# An antibody Fv against a DUF4286 family protein

The surface covered by this antibody had two parts: a helix bearing both charged and hydrophobic side chains, and the long loop that follows it. The target was a DUF4286 family protein from Gammaproteobacteria. All structures and binding effects described here were computed rather than measured, and they may be mistaken.

Target sequence: MKSGKKTQTAYLIAFTNPLPGKEDEYNQWYDKVHLKEVVAIDGFISGRRFKLAPHQMGGAEHQYRYMVMYEVESGKSKTIIEKLVATMPGMRIDPVVDLAESPNFLVESIGDRYLK

Starting Fv: VH: EVQLQESGPSLVKPSQTLSLTCSVTGDSVDVGLWSWIRKFPGNKLEYMGYINLDGDTYYHPSLKSRISITRDTSKNQYYLQLNSVTTEDTATYYCASLIEYVWGAGTTVTVSS VL: DIVLTQSPATLSVTPGDSVSLSCRASQSVHQLLHWYQQKSHESPRLLIKYVKKRLSGIPSRFSGSGSGTDFTLSINSVETEDFGMYFCQQLKSNPLTFGGGTKLEIK

The two are predicted to dock like this:
């Protein structure tokens, strides 16, 4: 028996920073343009942006102030990445984001969601 | 470990059609950005066009009336066809993956009577 | 089309010299600019993407800078293996275009 029927989830997690002095423009571009363009790619399900919270555990340098989590089709990591890269030349990329330092990670779930 | 290799004629007469094949190993041509680029005598590079994962193509505007890029997923190949060539189409032609940043070795095509 | 103008066309240097290669865009390309190296009888090799991100295996003597319309590839202490052609490429808009190249040659 399959509880919930869909226990496998996958995400593309991307970290970016605005260019110096461009934070407002960066957030407007991300919210109004970029998030929608990426989520429209076949294999993407949804996307949500995050900002680094004001309080963090100490001892680590926090290089990135912003993150996005895109939910993507599970088990298709190569195809998702290739579709994203193939689509990028047609996207609107405003001069507000540091593209040179923008790590991303595609992750697959390895367990059920554990609820308290 | 993606490898690309161009093949086709080294000599084509003016007004004929230039046809080149790119054979791909280590990846599938039905996903990604598969492109053709040429280098003219004098080292000028021109991005001719590409075919994307949806089968849609983009062509350089100066070539749009005479270029075609297609693929055959059963052979894992993609193709360049350039119609009505002139001596100005003499160049080294490269196939390349824009995702992997891997280029073929290039094939030199001379357009001459 | 976005035109990329590279200068100088030829740069003659002695191994050990430090050099800068210029790429200027006819309109802003933001950080959507890559640098390629092509040695004689070889395919172009991507060195740096997005202005300053070196690919794995590229020596740290290569560095990139700039944004918008003016970009520089710097090579600190040129080695004999560095001689060849260098091209910039923009990815901001179609058609994707290359600069005319700079030939780095031994003096």
């Amino acid at each position: 028996m399959k509880s919930g029927k869909k226990t496998q989830t996958a995400y593309l997690i991307a970290f970016t920073n605005p260019l110096p002095g461009k934070e407002d423009e960066y957030n407007q571009w991300y919210d109004k343009v970029h998030l929608k363009e990426v989520v429209a790619i076949d294999g993407f399900i949804s996307g949500r942006r995050f900002k680094l919270a004001p309080h963090q555990m100490g001892g680590a340098e926090h290089q990135y102030r912003y993150m996005v989590m895109y939910e993507v089709e599970s088990g298709k990591s190569k195809t998702i990445i290739e579709k994203l890269v193939a689509t990028m030349p047609g996207m609107r990329i405003d001069p507000v984001v540091d593209l040179a330092e923008s790590p991303n990670f595609l992750v697959e779930s390895i367990g059920d969601r554990y609820l308290k | 470990e993606v490898q690309l290799q161009e093949s086709g004629p080294s000599l084509v007469k003016p007004s004929q059609t230039l046809s080149l094949t790119c054979s791909v190993t280590g990846d599938s041509v039905d996903v990604g950005l598969w492109s053709w680029i040429r280098k003219f005598p004098g080292n000028k590079l021109e991005y001719m066009g590409y075919i994307n994962l949806d089968g849609d193509t983009y062509y350089h505007p100066s070539l749009k009336s005479r270029i075609s890029i297609t693929r055959d997923t059963s052979k894992n190949q993609y193709y360049l066809q350039l119609n009505s060539v002139t001596t100005e189409d003499t160049a080294t032609y490269y196939c390349a993956s824009l995702i992997e940043y891997v280029w073929g070795a290039g094939t030199t095509v001379t357009v001459s009577s | 089309d976005i035109v990329l103008t590279q200068s100088p066309a030829t740069l003659s240097v002695t191994p050990g010299d430090s050099v800068s290669l210029s790429c200027r865009a006819s309109q802003s390309v933001h950080q959507l600019l890559h640098w390629y190296q092509q040695k004689s009888h070889e395919s172009p090799r991507l060195l740096i993407k997005y202005v300053k991100k070196r690919l794995s295996g590229i020596p740290s003597r290569f560095s990139g800078s700039g944004s918008g319309t003016d970009f520089t590839l710097s090579i600190n202490s040129v080695e004999t293996e560095d001689f060849g052609m260098y091209f910039c490429q923009q990815l901001k808009s179609n058609p994707l275009t290359f600069g005319g190249g700079t030939k780095l040659e031994i003096k």

Binder residues carry the prefix H: or L: for the heavy or light chain, while unprefixed residues belong to the target. Numbering is sequential along each chain and follows no antibody scheme.

In the starting model, the heavy chain lay against the helix from Lys78 to Ala86, and the light chain covered the loop from Ile93 to Ala100. Each variant was made from, and compared with, the best design up to that point, called the parent sequence.

## The helix and the start of the loop

When H:I99Y was made, binding was predicted to be poorer. In the parent, H:Ile99 of CDR-H3 packed against Glu82 and Val85 on the helix. The tyrosine variant could not be placed on the target with confidence, so its contacts were unknown. A broad, rigid ring may have been hard to fit where a smaller aliphatic side chain had sat.

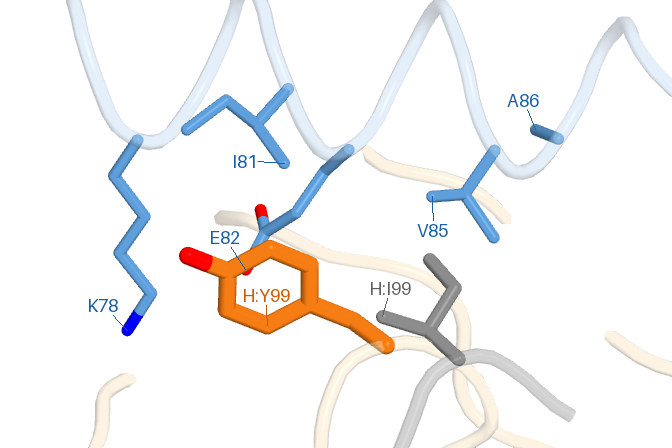
H:I99Y is shown near Ile81, Glu82 and Val85, with the old side chain in gray, the new one in orange and the target's residues in blue. Dashes in these pictures mark polar contacts in a single prediction; the text goes by what most predictions agree on, which may be fewer bonds.

Introducing H:I99N/L:H30K decreased the predicted affinity. Besides the helix packing of H:Ile99, this altered L:His30 in CDR-L1, which had rested on Pro95 and Leu99 and hydrogen-bonded to the backbone of Val97. No reliable binding mode emerged. Asparagine offers little hydrophobic surface, and lysine puts a flexible charge in place of a compact ring, so either could have been responsible.

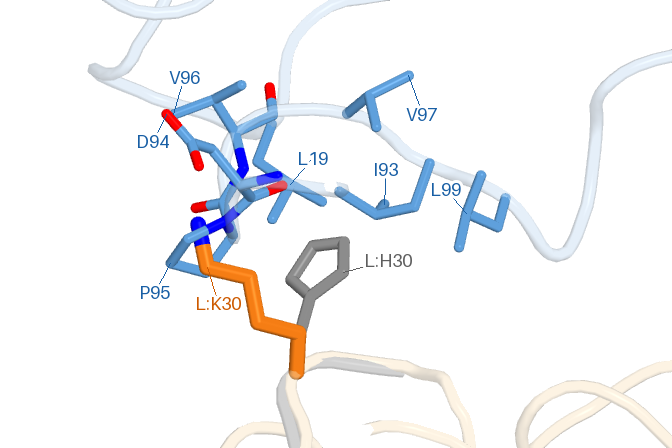
L:H30K is shown near Pro95, Val97 and Leu99, with the variant laid onto the earlier design's pose.

The binder bearing H:D27S/H:Y50G was expected to engage the target less tightly than the parent. H:Asp27 in CDR-H1 had formed a salt bridge with Lys78, although it also lay near the like-charged Glu82. H:Tyr50 in CDR-H2 had no consistent contact with the target. The variant's position was uncertain. Serine cannot form the salt bridge, and glycine may have removed support within the antibody, but the two effects could not be separated.

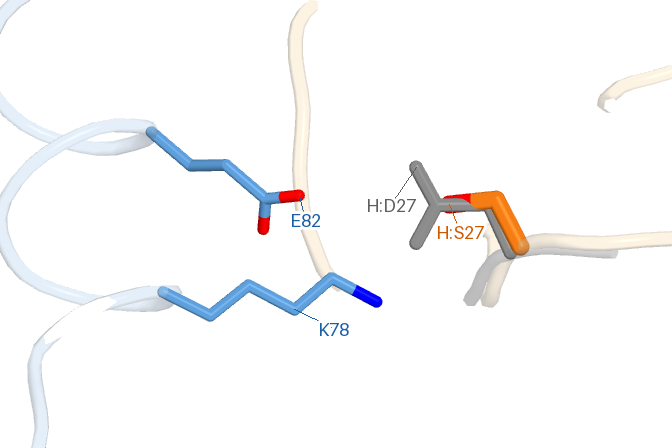
H:D27S is shown near Lys78 and Glu82, with the variant laid onto the earlier design's pose.

## CDR-L2 and CDR-H3

With L:K52D, predicted binding deteriorated. L:Lys52 of CDR-L2 had packed on Ala100, and the aspartate variant found no dependable orientation. Because Ala100 sits near Asp98 and Glu101, a short, negative side chain probably both lost packing and met repulsion.

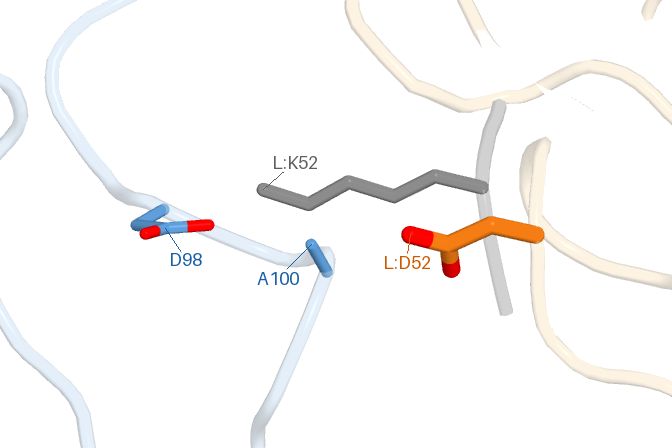
L:K52D is shown with Asp98 and Ala100.

Once H:I99P was made, the modelled binding was poorer. The isoleucine's contacts with Glu82 and Val85 gave way to an uncertain complex. Proline is nonpolar, but it has little reach and constrains the backbone, so it may have fallen short of the helix or reshaped CDR-H3.

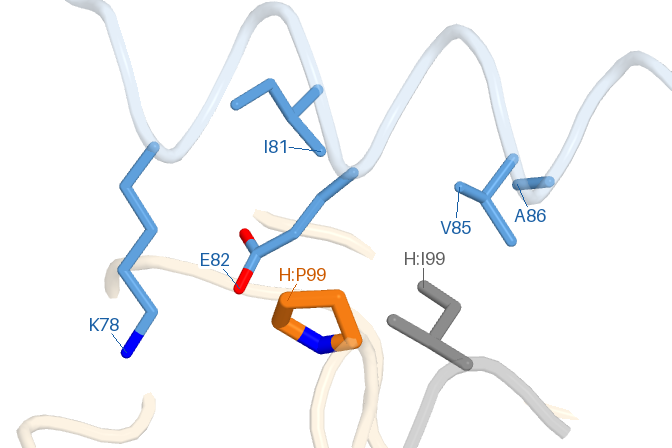
H:I99P is shown with Ile81, Glu82 and Val85.

Introducing L:K53M lowered the computed affinity. L:Lys53 only grazed Ala100 and Glu101, and the variant had no trustworthy placement, so direct contacts explained little. Methionine keeps roughly the length of lysine without its charge, which suggested that a positive charge was useful near this acidic stretch.

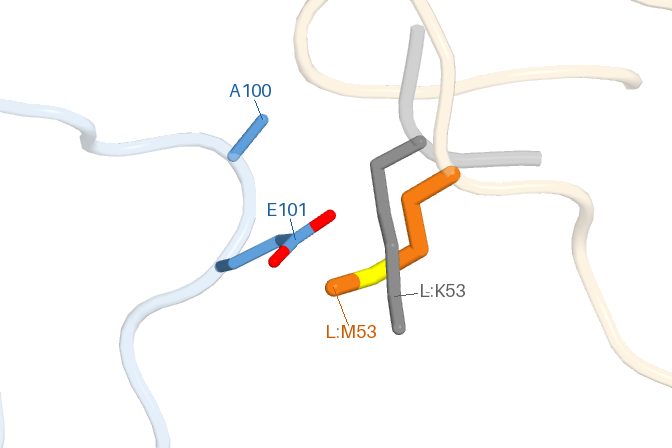
L:K53M is shown with Ala100 and Glu101.

The binder bearing L:K52R was predicted to engage the target more tightly than the parent. Arginine kept the packing on Ala100 and added a salt bridge with Asp98. Its longer reach and broad guanidinium group probably suited a carboxylate that lysine had not engaged.

The heavy-chain contacts shifted too. H:Leu33 and H:Leu53 gained packing on Glu82, the backbone of H:Leu53 hydrogen-bonded to that residue, and H:Asp27 no longer sat close to its charge. This variant became the parent sequence.

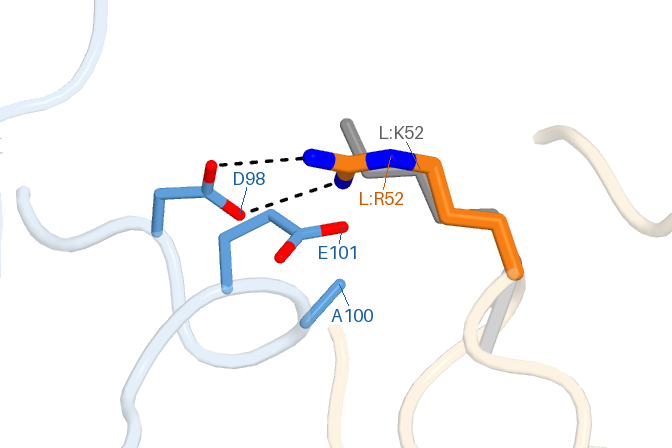
L:K52R is shown with Asp98, Ala100 and Glu101.

For H:D54H/L:R52H, predicted binding deteriorated sharply. H:Asp54 in CDR-H2 had paired with Lys83 while lying near the like-charged Asp42, and L:Arg52 had paired with Asp98. The variant could not be positioned reliably. Histidine is mostly uncharged at neutral pH and would be a poor stand-in for either salt bridge, though the cost of each mutation was unknown.

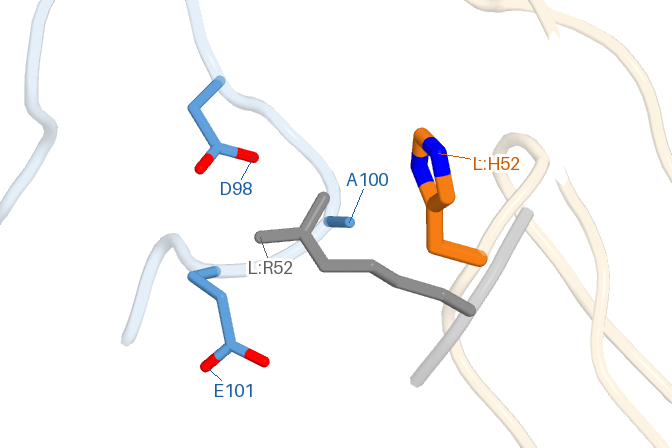
L:R52H is shown with Asp98, Ala100 and Glu101.

## The middle of the helix and the loop around Leu99

When H:L33A/H:N52Y was made, binding was expected to be far poorer. H:Leu33 in CDR-H1 lay across Glu82, Val85 and Ala86, whereas H:Asn52 in CDR-H2 only brushed Glu82 and Lys83. No clear binding mode was found for the variant. Alanine could have left a gap over the helix, tyrosine could have crowded it, or both.

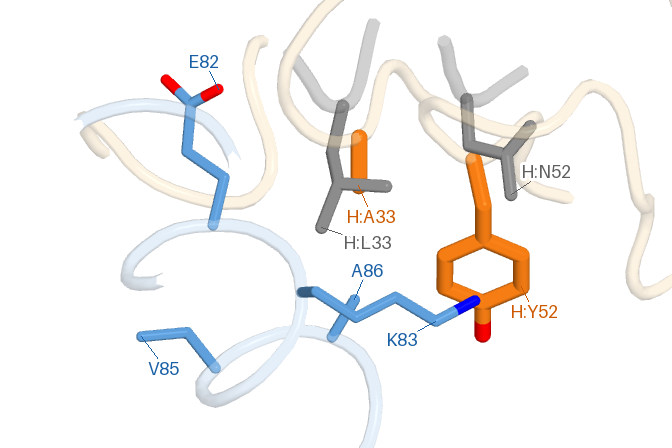
H:L33A/H:N52Y is shown with Glu82, Lys83, Val85 and Ala86.

Introducing L:Q31D left the predicted affinity about the same. L:Gln31 in CDR-L1 had hydrogen-bonded to Asp98 and to the backbone of Leu99, and had packed on Leu99. Aspartate kept only a faint touch on Leu99. Nearby, L:His30 lost its bond to the Val97 backbone, while L:Lys53 gained packing on Ala100. The contacts did not readily explain the even result, which showed that hydrogen bonds in a model need not all matter. The parent, with glutamine, was retained.

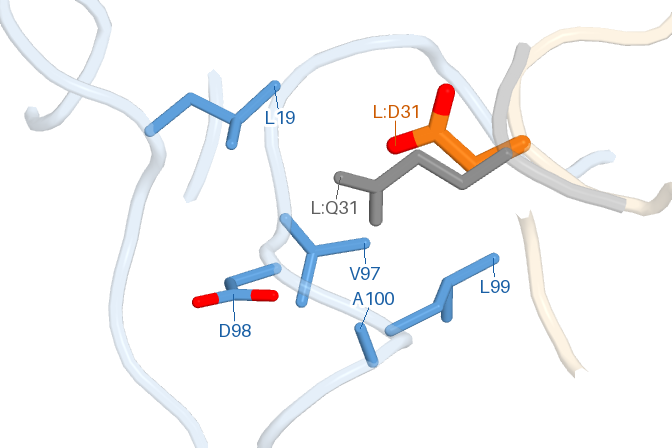
L:Q31D is shown with Val97, Asp98 and Leu99.

The binder bearing L:Y50V engaged the target less tightly than the parent in the prediction. L:Tyr50 in CDR-L2 had covered both Leu99 and Ala100, but valine reached only Ala100. Being hydrophobic was apparently not enough here, and the side chain also needed the size to span this patch.

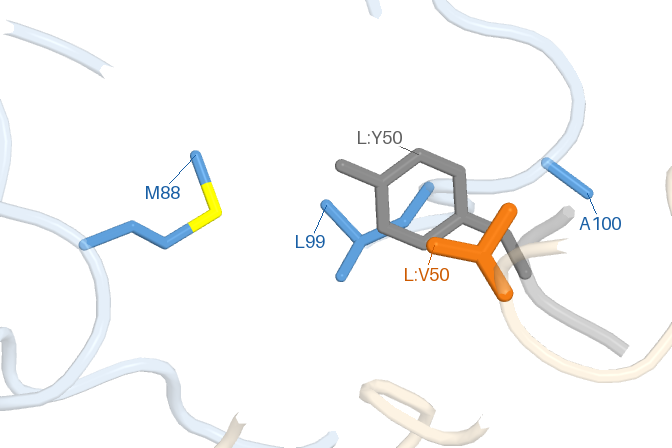
L:Y50V is shown with Met88, Leu99 and Ala100.

With H:I99M, modelled binding improved. In the current parent, H:Ile99 packed only on Glu82, whereas methionine reached Ile81, Glu82 and Val85. The backbone of H:Ser28 also gained a hydrogen bond to Lys78. A long, unbranched, flexible side chain could plausibly follow the helix surface in a way that tyrosine, proline and asparagine could not. The mutation was carried forward alongside L:K52R.

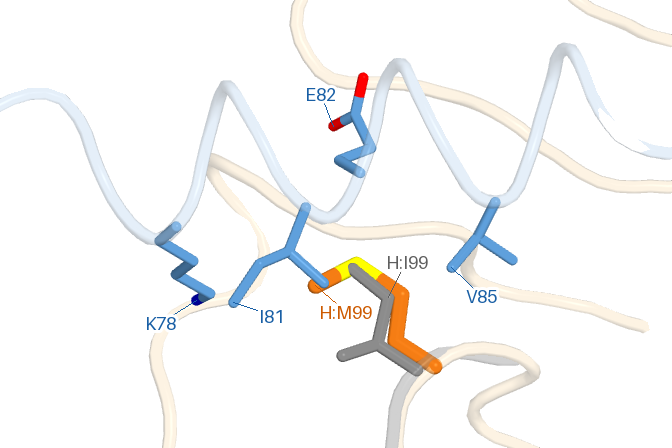
H:I99M is shown with Ile81, Glu82 and Val85.

## Along the loop from Pro89 to Ala100

When L:R52K/L:K92Y was made, predicted binding was poorer. The restored lysine still packed on Ala100 but lost the salt bridge with Asp98. In CDR-L3, L:Lys92 had formed a backbone-to-backbone hydrogen bond with Gly90, whereas tyrosine only skimmed Pro89 and Ile93. The earlier single mutation had favored arginine over lysine, so the reversion probably contributed. The tyrosine's own effect remained unresolved.

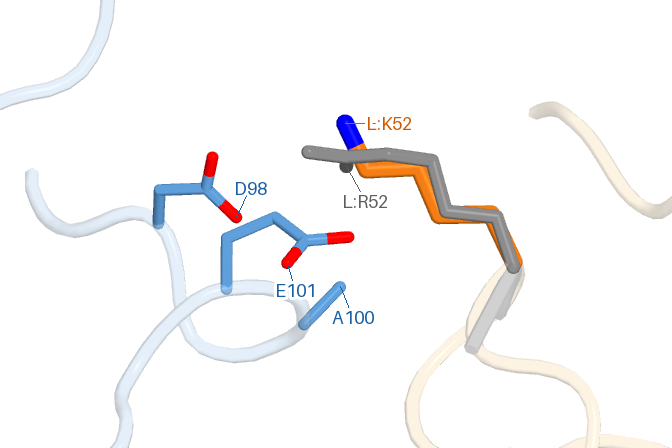
L:R52K is shown with Asp98, Ala100 and Glu101.

Introducing H:L53S/L:H30N greatly increased the predicted affinity. H:Leu53 in CDR-H2 had packed on Thr79, Glu82 and Lys83. Serine gave up that packing, kept the backbone hydrogen bond to Glu82 and added a side-chain bond to the same residue. L:His30, which in this parent packed on Ile93, Asp94 and Pro95, became an asparagine that hydrogen-bonded to the backbones of Ile93 and Asp94 while still resting on Pro95.

Elsewhere, H:Val31 gained packing on Thr79, L:Gln31 bonded to the Val97 backbone, and L:Asn94 met Pro89. Small polar side chains seemed to suit the exposed carboxylate and backbone groups, perhaps letting neighboring residues settle closer. Neither mutation was tested alone, so the credit belonged to the pair, and both entered the parent sequence.

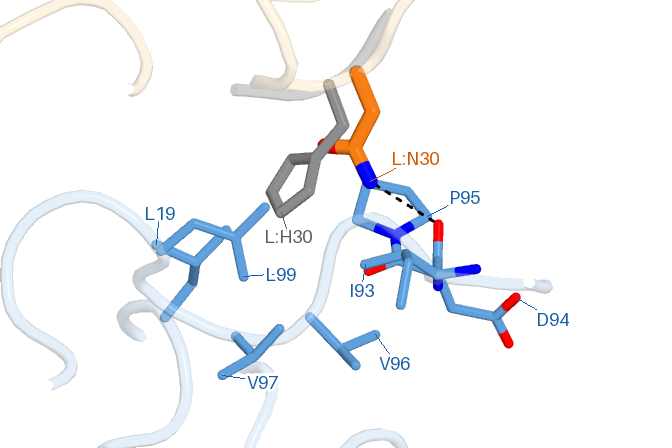
L:H30N is shown with Ile93, Asp94, Pro95 and Val97.

The binder bearing H:L33V/L:Y50G was expected to engage the target far less tightly than the parent. Valine kept the contacts of H:Leu33 with Glu82 and Val85 but no longer reached Ala86. Glycine lost the tyrosine's packing on Leu99 and hardly met Ala100.

H:Asn52 and H:Met99 picked up packing on Glu82 and Val85, respectively. The light chain, however, also lost contacts from L:Asn30 to Pro95, L:Gln31 to Val97 and L:Lys53 to Ala100. Since shrinking L:Tyr50 had already been unfavorable on its own, the glycine probably accounted for some of the decline. The parent was kept.

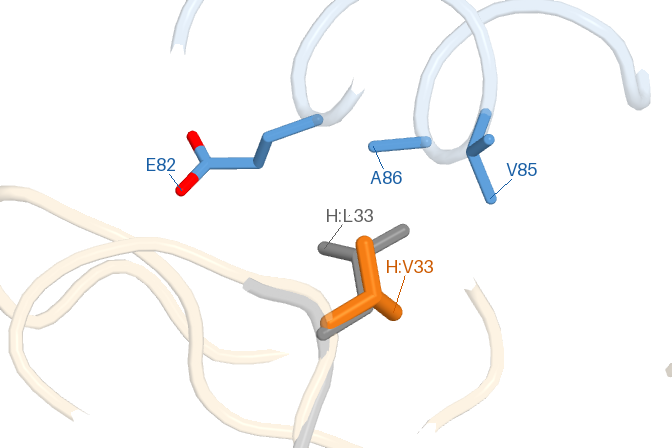
H:L33V is shown with Glu82, Val85 and Ala86.

## The whole interface

The best design carried H:L53S/H:I99M/L:H30N/L:K52R. It was predicted to bind far better than the starting Fv, and its interface was modelled with confidence.

Final Fv: VH: EVQLQESGPSLVKPSQTLSLTCSVTGDSVDVGLWSWIRKFPGNKLEYMGYINSDGDTYYHPSLKSRISITRDTSKNQYYLQLNSVTTEDTATYYCASLMEYVWGAGTTVTVSS VL: DIVLTQSPATLSVTPGDSVSLSCRASQSVNQLLHWYQQKSHESPRLLIKYVRKRLSGIPSRFSGSGSGTDFTLSINSVETEDFGMYFCQQLKSNPLTFGGGTKLEIK

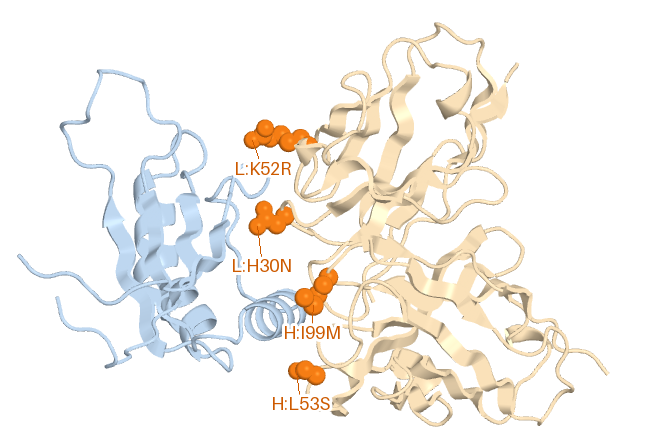
The whole final complex is shown with the target in pale blue, the binder in pale orange and the side chains that differ from the start as orange spheres.

On the helix, the predictions favored flexible, nonpolar packing over Ile81 to Ala86, supplied by H:Met99 and H:Leu33, with the small polar H:Ser53 hydrogen-bonding to Glu82. H:Asp27 and H:Asp54 paired with Lys78 and Lys83. The evidence for leucine, serine and both aspartates came only from paired mutations.

On the loop, they favored a compact hydrogen-bonding side chain such as L:Asn30, likewise tested only in a pair, against the backbone of Ile93 and Asp94. They also favored a large side chain such as L:Tyr50 over Leu99 and Ala100, and positive charges at the acidic end. In the final model, L:Arg52 paired with Asp98 and L:Lys53 with Glu101. L:Gln31 tolerated a change to aspartate.

The predictions argued against tyrosine or proline at H:99, against shrinking L:Tyr50, and against removing or reversing the positive charges of CDR-L2.